The target is a diguanylate cyclase with a GGDEF domain from Solirubrobacter, possibly a single domain of it.

Target sequence: MNRRFVLPGPDVGRLLLDRLIAEGVRYGRDFALVRISVPLGTADAIAPLLSACLRDADVIVRWEADELLALLPATDRPGAERAAERLRECVDVKIAVGAAHWVGDTAYDLLARAEPKH

Starting nanobody, numbered sequentially along the chain: QVQLVESGGGLVQAGGSLRLSCAASRRDSSIKSMAWFRQAPGKEREFVAKIISSDGATTYGDSVKGRFTISRDNAEYLVYLQMDSLKPEDTAVYYCAAFKKLSLEITPEKVDYWGQGTQVTVSS

All structures and mutation effects described here come from computation, and none was measured in an experiment.

What does K50R, in the nanobody's CDR2, do to the starting design?

Result: The mutant ranks better. K50 has no stable contact with the target, while arginine just reaches the target's L49. The longer side chain may help cover the edge of the interface, although so light a contact explains little. K50R is carried forward into the parent sequence, the best design so far, on which each new mutant is built.

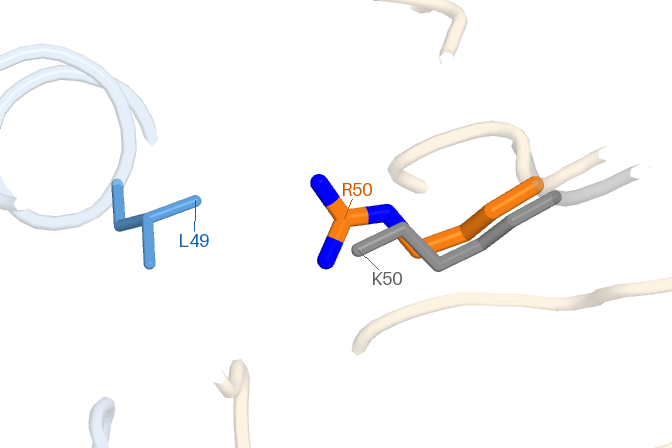
K50R near target L49, with the old side chain in gray, the new one in orange and target residues in blue. Dashes in these pictures mark polar contacts in a single prediction; the text goes by what most predictions agree on, which may be fewer bonds.

What happens with S103H, in CDR3?

Result: Computed binding stays about the same. Serine forms a hydrogen bond with target D92, and histidine keeps that bond while also resting against the aspartate. Meanwhile the binder's K110 loses its packing against D92, so gain and loss may cancel. The parent sequence keeps S103.

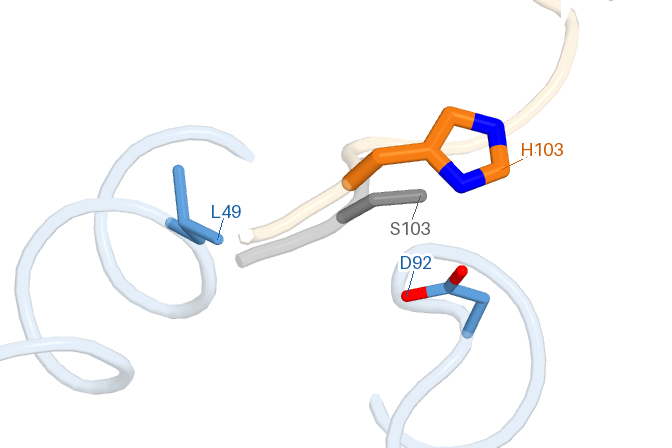
S103H, shown with L49 and D92 of the target.

How does S103G, which removes that side chain, compare with the parent sequence?

Result: The two come out about level in the prediction. Glycine gives up the hydrogen bond and only grazes target L49 and D92. Elsewhere, binder K32 comes to lie against target C90, and binder T58 gains a backbone hydrogen bond to target N2. Either these contacts compensate or the serine's bond contributes little. The mutation is not kept.

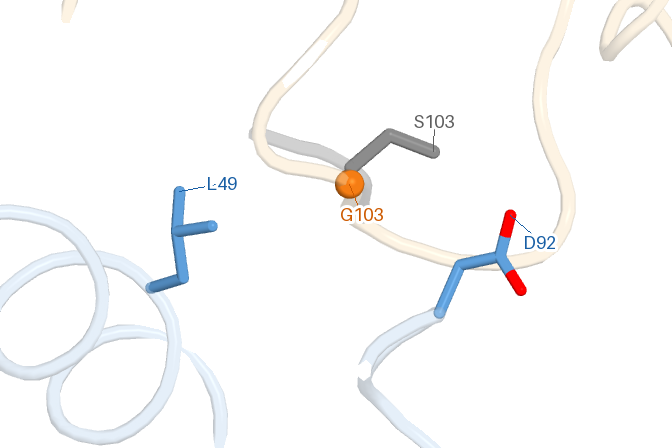
S103G beside target L49 and D92.

What is the effect of L102F, in CDR3?

Result: Computed binding goes down sharply. Leucine sits against target L49 and C90, while its backbone forms hydrogen bonds with the backbone of target C90 and D92. Phenylalanine retains all of this and also reaches target A52 and C53, so no lost contact accounts for the drop. The rigid ring may be too bulky to fit comfortably against these helices. L102 stays.

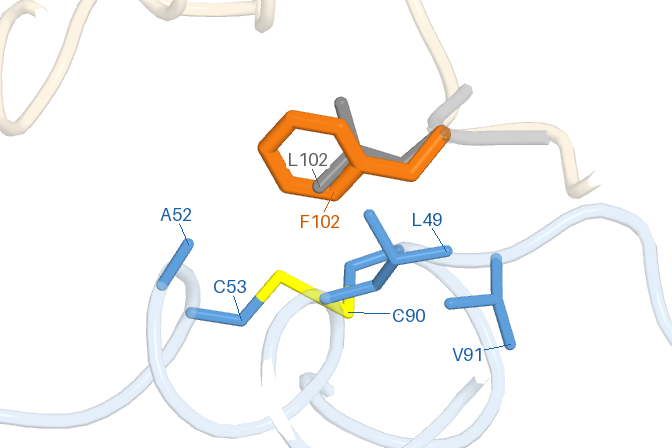
L102F among target L49, A52, C53, C90 and V91.

How does D55V, in CDR2, fare?

Result: It ranks worse than the parent sequence. Aspartate only brushes target A52, whereas valine settles against target S51. At the same time, binder L102 loses its packing with target C90, as does binder K110 with target D92. A hydrophobic contact here may shift the nanobody at the expense of CDR3. The mutation is dropped.

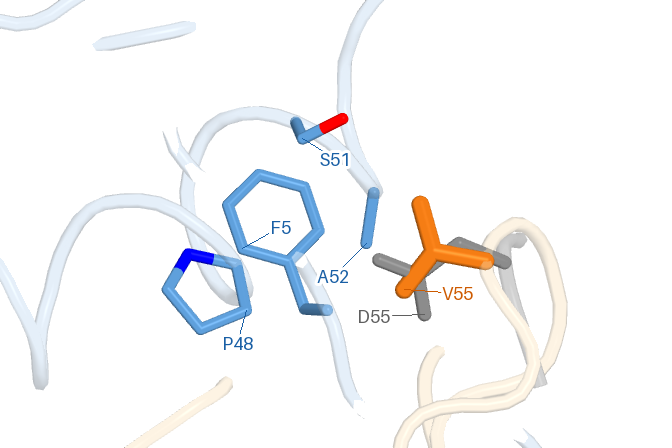
D55V near target F5, P48, S51 and A52, with the old binder overlaid on the new pose.

What does L102I, an exchange between isomers in CDR3, change?

Result: The mutant is less likely to bind, by the model. Isoleucine preserves the backbone hydrogen bonds and the contact with target L49, but no longer lies against target C90. Binder L104 also loses touch with target I46. Since the two side chains are the same size, the likely cause is shape, with isoleucine branching closer to the backbone. Leucine is retained.

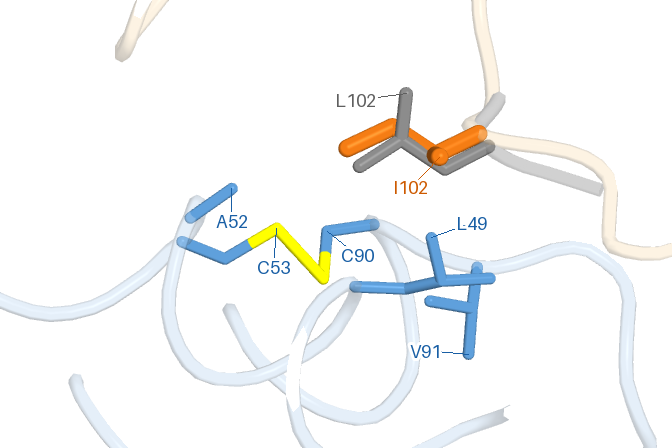
L102I with target L49, A52, C53, C90 and V91.

Where does K101H, also in CDR3, leave the design?

Result: It comes out behind in the prediction. Lysine forms a hydrogen bond to the backbone of target E89 and runs alongside target V91 and D92. Histidine keeps only the hydrogen bond. This suggests that lysine's long, flexible chain is useful as a contact surface, beyond the bond it makes. The parent sequence is unchanged.

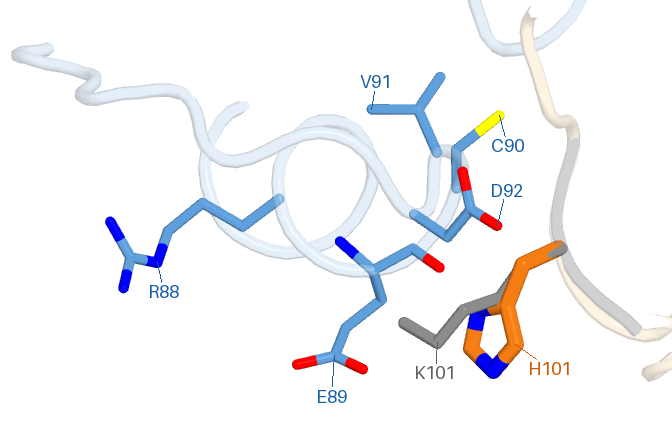
K101H next to the target stretch from R88 to D92.

What follows from D55F, which puts an aromatic ring in CDR2?

Result: This mutant ranks far worse. In place of aspartate's faint contact with target A52, the ring presses on target S51 and A52, and binder L102 loses its packing with target C90. Valine here also gains a local contact while disturbing CDR3, and the larger residue may be harder still to accommodate. Losing the negative charge could matter in both cases. D55 remains.

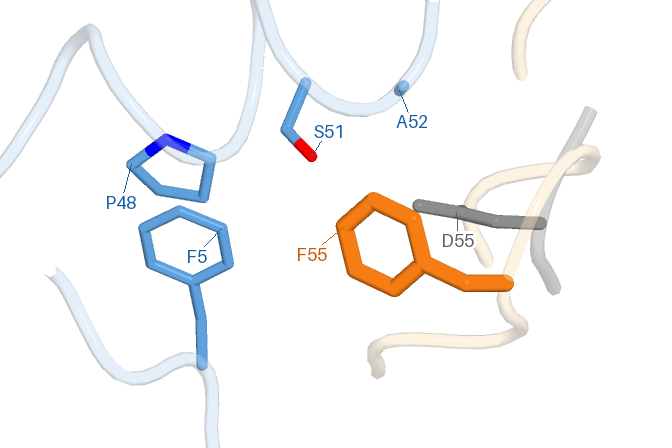
D55F alongside target F5, P48, S51 and A52.

How does the design respond to L104I, in CDR3?

Result: Computed binding goes up. In the parent sequence, leucine touches T42, A45, I46 and V93, a largely hydrophobic patch of the target. Isoleucine keeps only T42 and A45, so the contacts do not explain the improvement. Its branching near the backbone might suit the loop's conformation at this position. L104I joins K50R in the parent sequence.

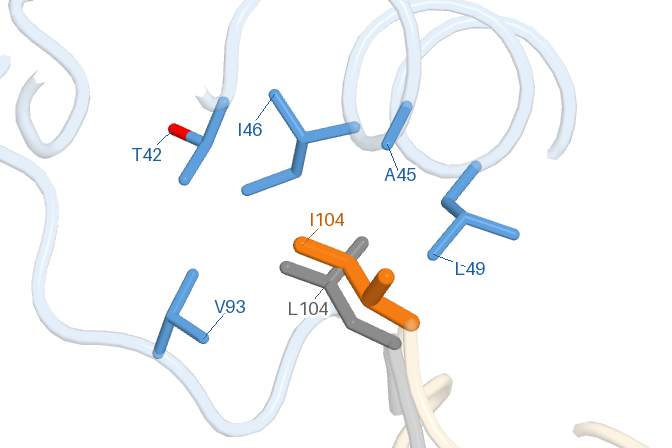
L104I with target T42, A45, I46, L49 and V93.

What happens when L102Q places a polar side chain in CDR3?

Result: The mutant falls far behind in the prediction. Leucine in the parent sequence rests on target L49 and pairs its backbone with that of target C90 and D92. With glutamine, the nanobody cannot be placed reliably on the target, so its contacts are unknown. A plausible reason is that an amide is a poor partner for this nonpolar surface. The mutation is discarded.

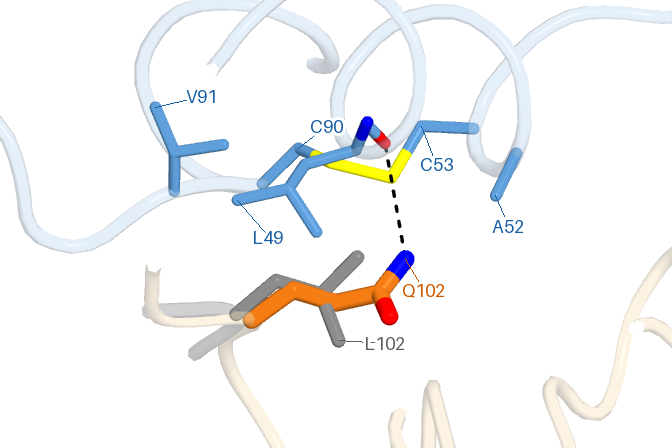
L102Q, drawn with target L49, A52, C53, C90 and V91.

What does I52G do in CDR2?

Result: It makes the nanobody much less likely to bind, by the model. The binder's I52 lies against the target's A52, and glycine makes no lasting contact in its place. Binder I104 also loses its contact with target T42. Isoleucine probably supplies both hydrophobic cover and support for the binding loops, which a flexible glycine cannot. I52 is kept.

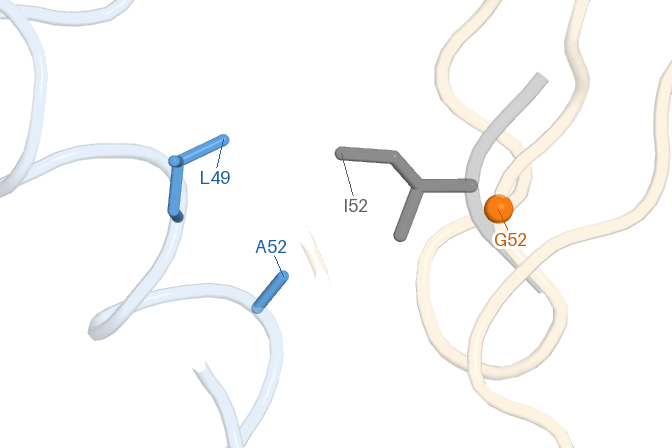
Binder mutation I52G opposite target L49 and A52.

How does G56S, further along CDR2, compare?

Result: It ranks about the same as the parent sequence. Neither glycine nor serine holds a stable contact with the target, so a small polar side chain seems to be tolerated here without adding anything. The mutation is not carried forward.

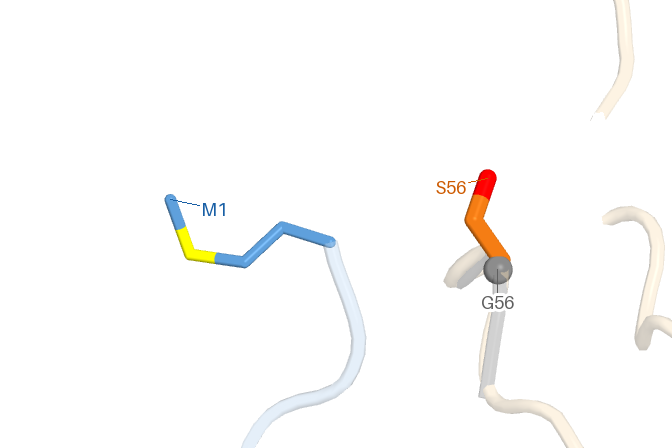
G56S with the target's M1.

What comes of T58Y, in CDR2?

Result: Computed binding is essentially unchanged. Threonine only skims target N2, while tyrosine lies against it, and binder I104 picks up a contact with target I46. The added contacts bring no clear benefit, perhaps because N2 sits at the end of the target chain, which is often mobile. The parent sequence keeps T58.

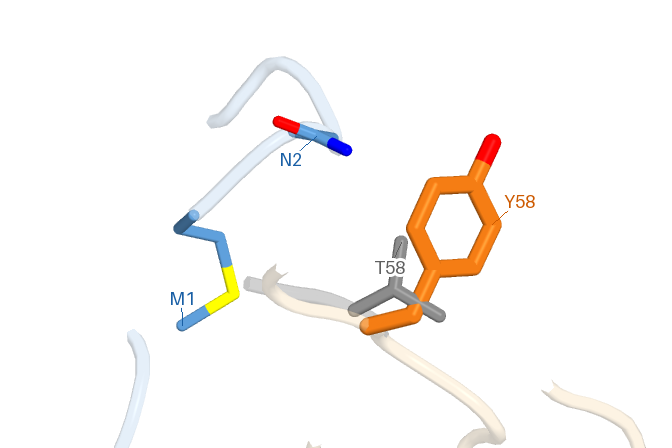
T58Y near target M1 and N2.

What is the effect of shortening a CDR3 side chain with I106V?

Result: Mutant and parent sequence are about equally likely to bind, by the model. Neither residue is in steady contact with the target, which probably explains why removing a methyl group makes so little difference. I106 stays.

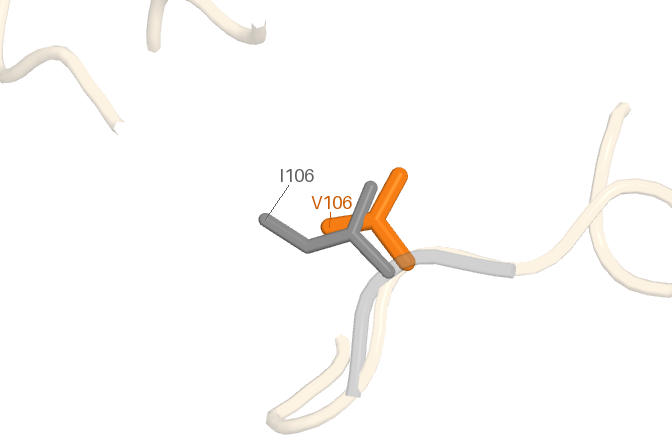
I106V, with no target residue close enough to be drawn.

How does K32L, in CDR1, fare?

Result: It comes out ahead in the prediction. Lysine has no persistent contact with the target in the parent sequence, whereas leucine nestles against target C90. Replacing a charged side chain with a nonpolar one probably extends the hydrophobic part of the interface, next to where CDR3 pairs with the target backbone. The parent sequence now carries K32L+K50R+L104I.

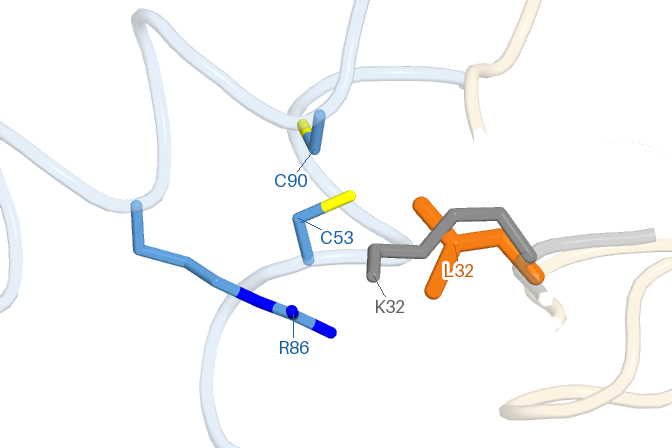
K32L with target C53, R86 and C90.

What about L32V, at the same CDR1 position?

Result: Computed binding goes down. Valine is also hydrophobic, but it does not maintain leucine's contact with target C90. Taken together with lysine, this suggests that the position needs both a nonpolar side chain and enough length to reach the target. L32 is retained.

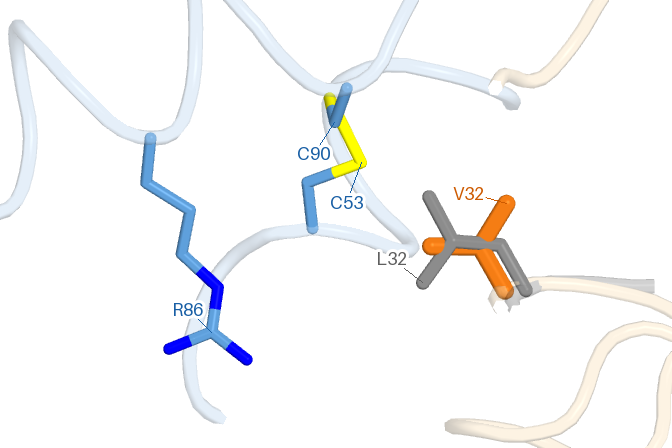
L32V beside target C53, R86 and C90.

What does L102Q do in CDR3 when the parent sequence includes K32L?

Result: It again ranks far worse. This time the nanobody can be placed on the target. Like leucine, glutamine touches target L49 and keeps the backbone pairing with target C90 and D92, and it adds a hydrogen bond to the backbone of L49. The contacts alone do not explain the loss, but the new bond may not repay the cost of taking an amide out of water. L102 stays.

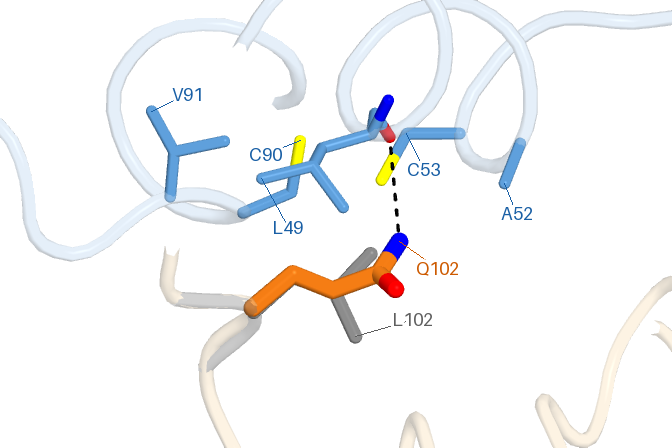
L102Q in the nanobody carrying K32L, with target L49, A52, C53, C90 and V91.

Which design ranks best overall?

The nanobody with K32L+K50R+L104I ranks far better than the starting design, and its interface is predicted with confidence.

Final sequence: QVQLVESGGGLVQAGGSLRLSCAASRRDSSILSMAWFRQAPGKEREFVARIISSDGATTYGDSVKGRFTISRDNAEYLVYLQMDSLKPEDTAVYYCAAFKKLSIEITPEKVDYWGQGTQVTVSS

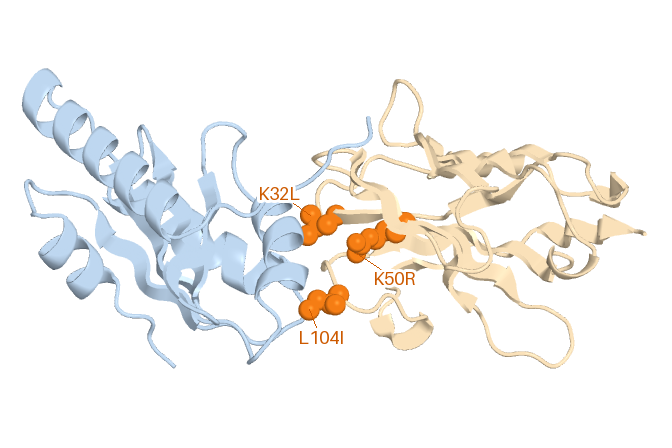
The whole final complex, with the target in pale blue, the binder in pale orange and the side chains that differ from the start as orange spheres.

What does this target want from a binder?

The predictions favor a CDR3 that lies along target residues E89 to D92 and presents hydrophobic side chains to the helix bearing A45 and L49. Binder L102 is central, pairing its backbone with target C90 and D92 while covering L49. Leucine is preferred there over the aromatic, beta-branched and polar alternatives tried. At binder position 104 the preference between the isomers is reversed, and isoleucine, against target T42 and A45, ranks above leucine.

On the polar side of CDR3, the long K101 bonds to the backbone of target E89 and lies along V91 and D92. Binder K110 forms a salt bridge with target D92, although no mutant tests it directly. Binder S103 also bonds to D92, but histidine or glycine serves about as well.

Around this core, the predictions favor a nonpolar residue at binder position 32 that is long enough to reach target C90, arginine over lysine at 50, and a hydrophobic isoleucine at 52. Binder S54, also untested, forms a hydrogen bond to the backbone of target A52. The mutations tried at binder positions 56, 58 and 106 make little difference.

The changes to avoid in the binder, by the model, are replacing L102, exchanging K101 for histidine, cutting I52 back to glycine, shortening L32 to valine, and putting valine or phenylalanine in place of D55. Extra contacts alone are a poor guide, since several mutants that touch more of the target rank the same or far worse.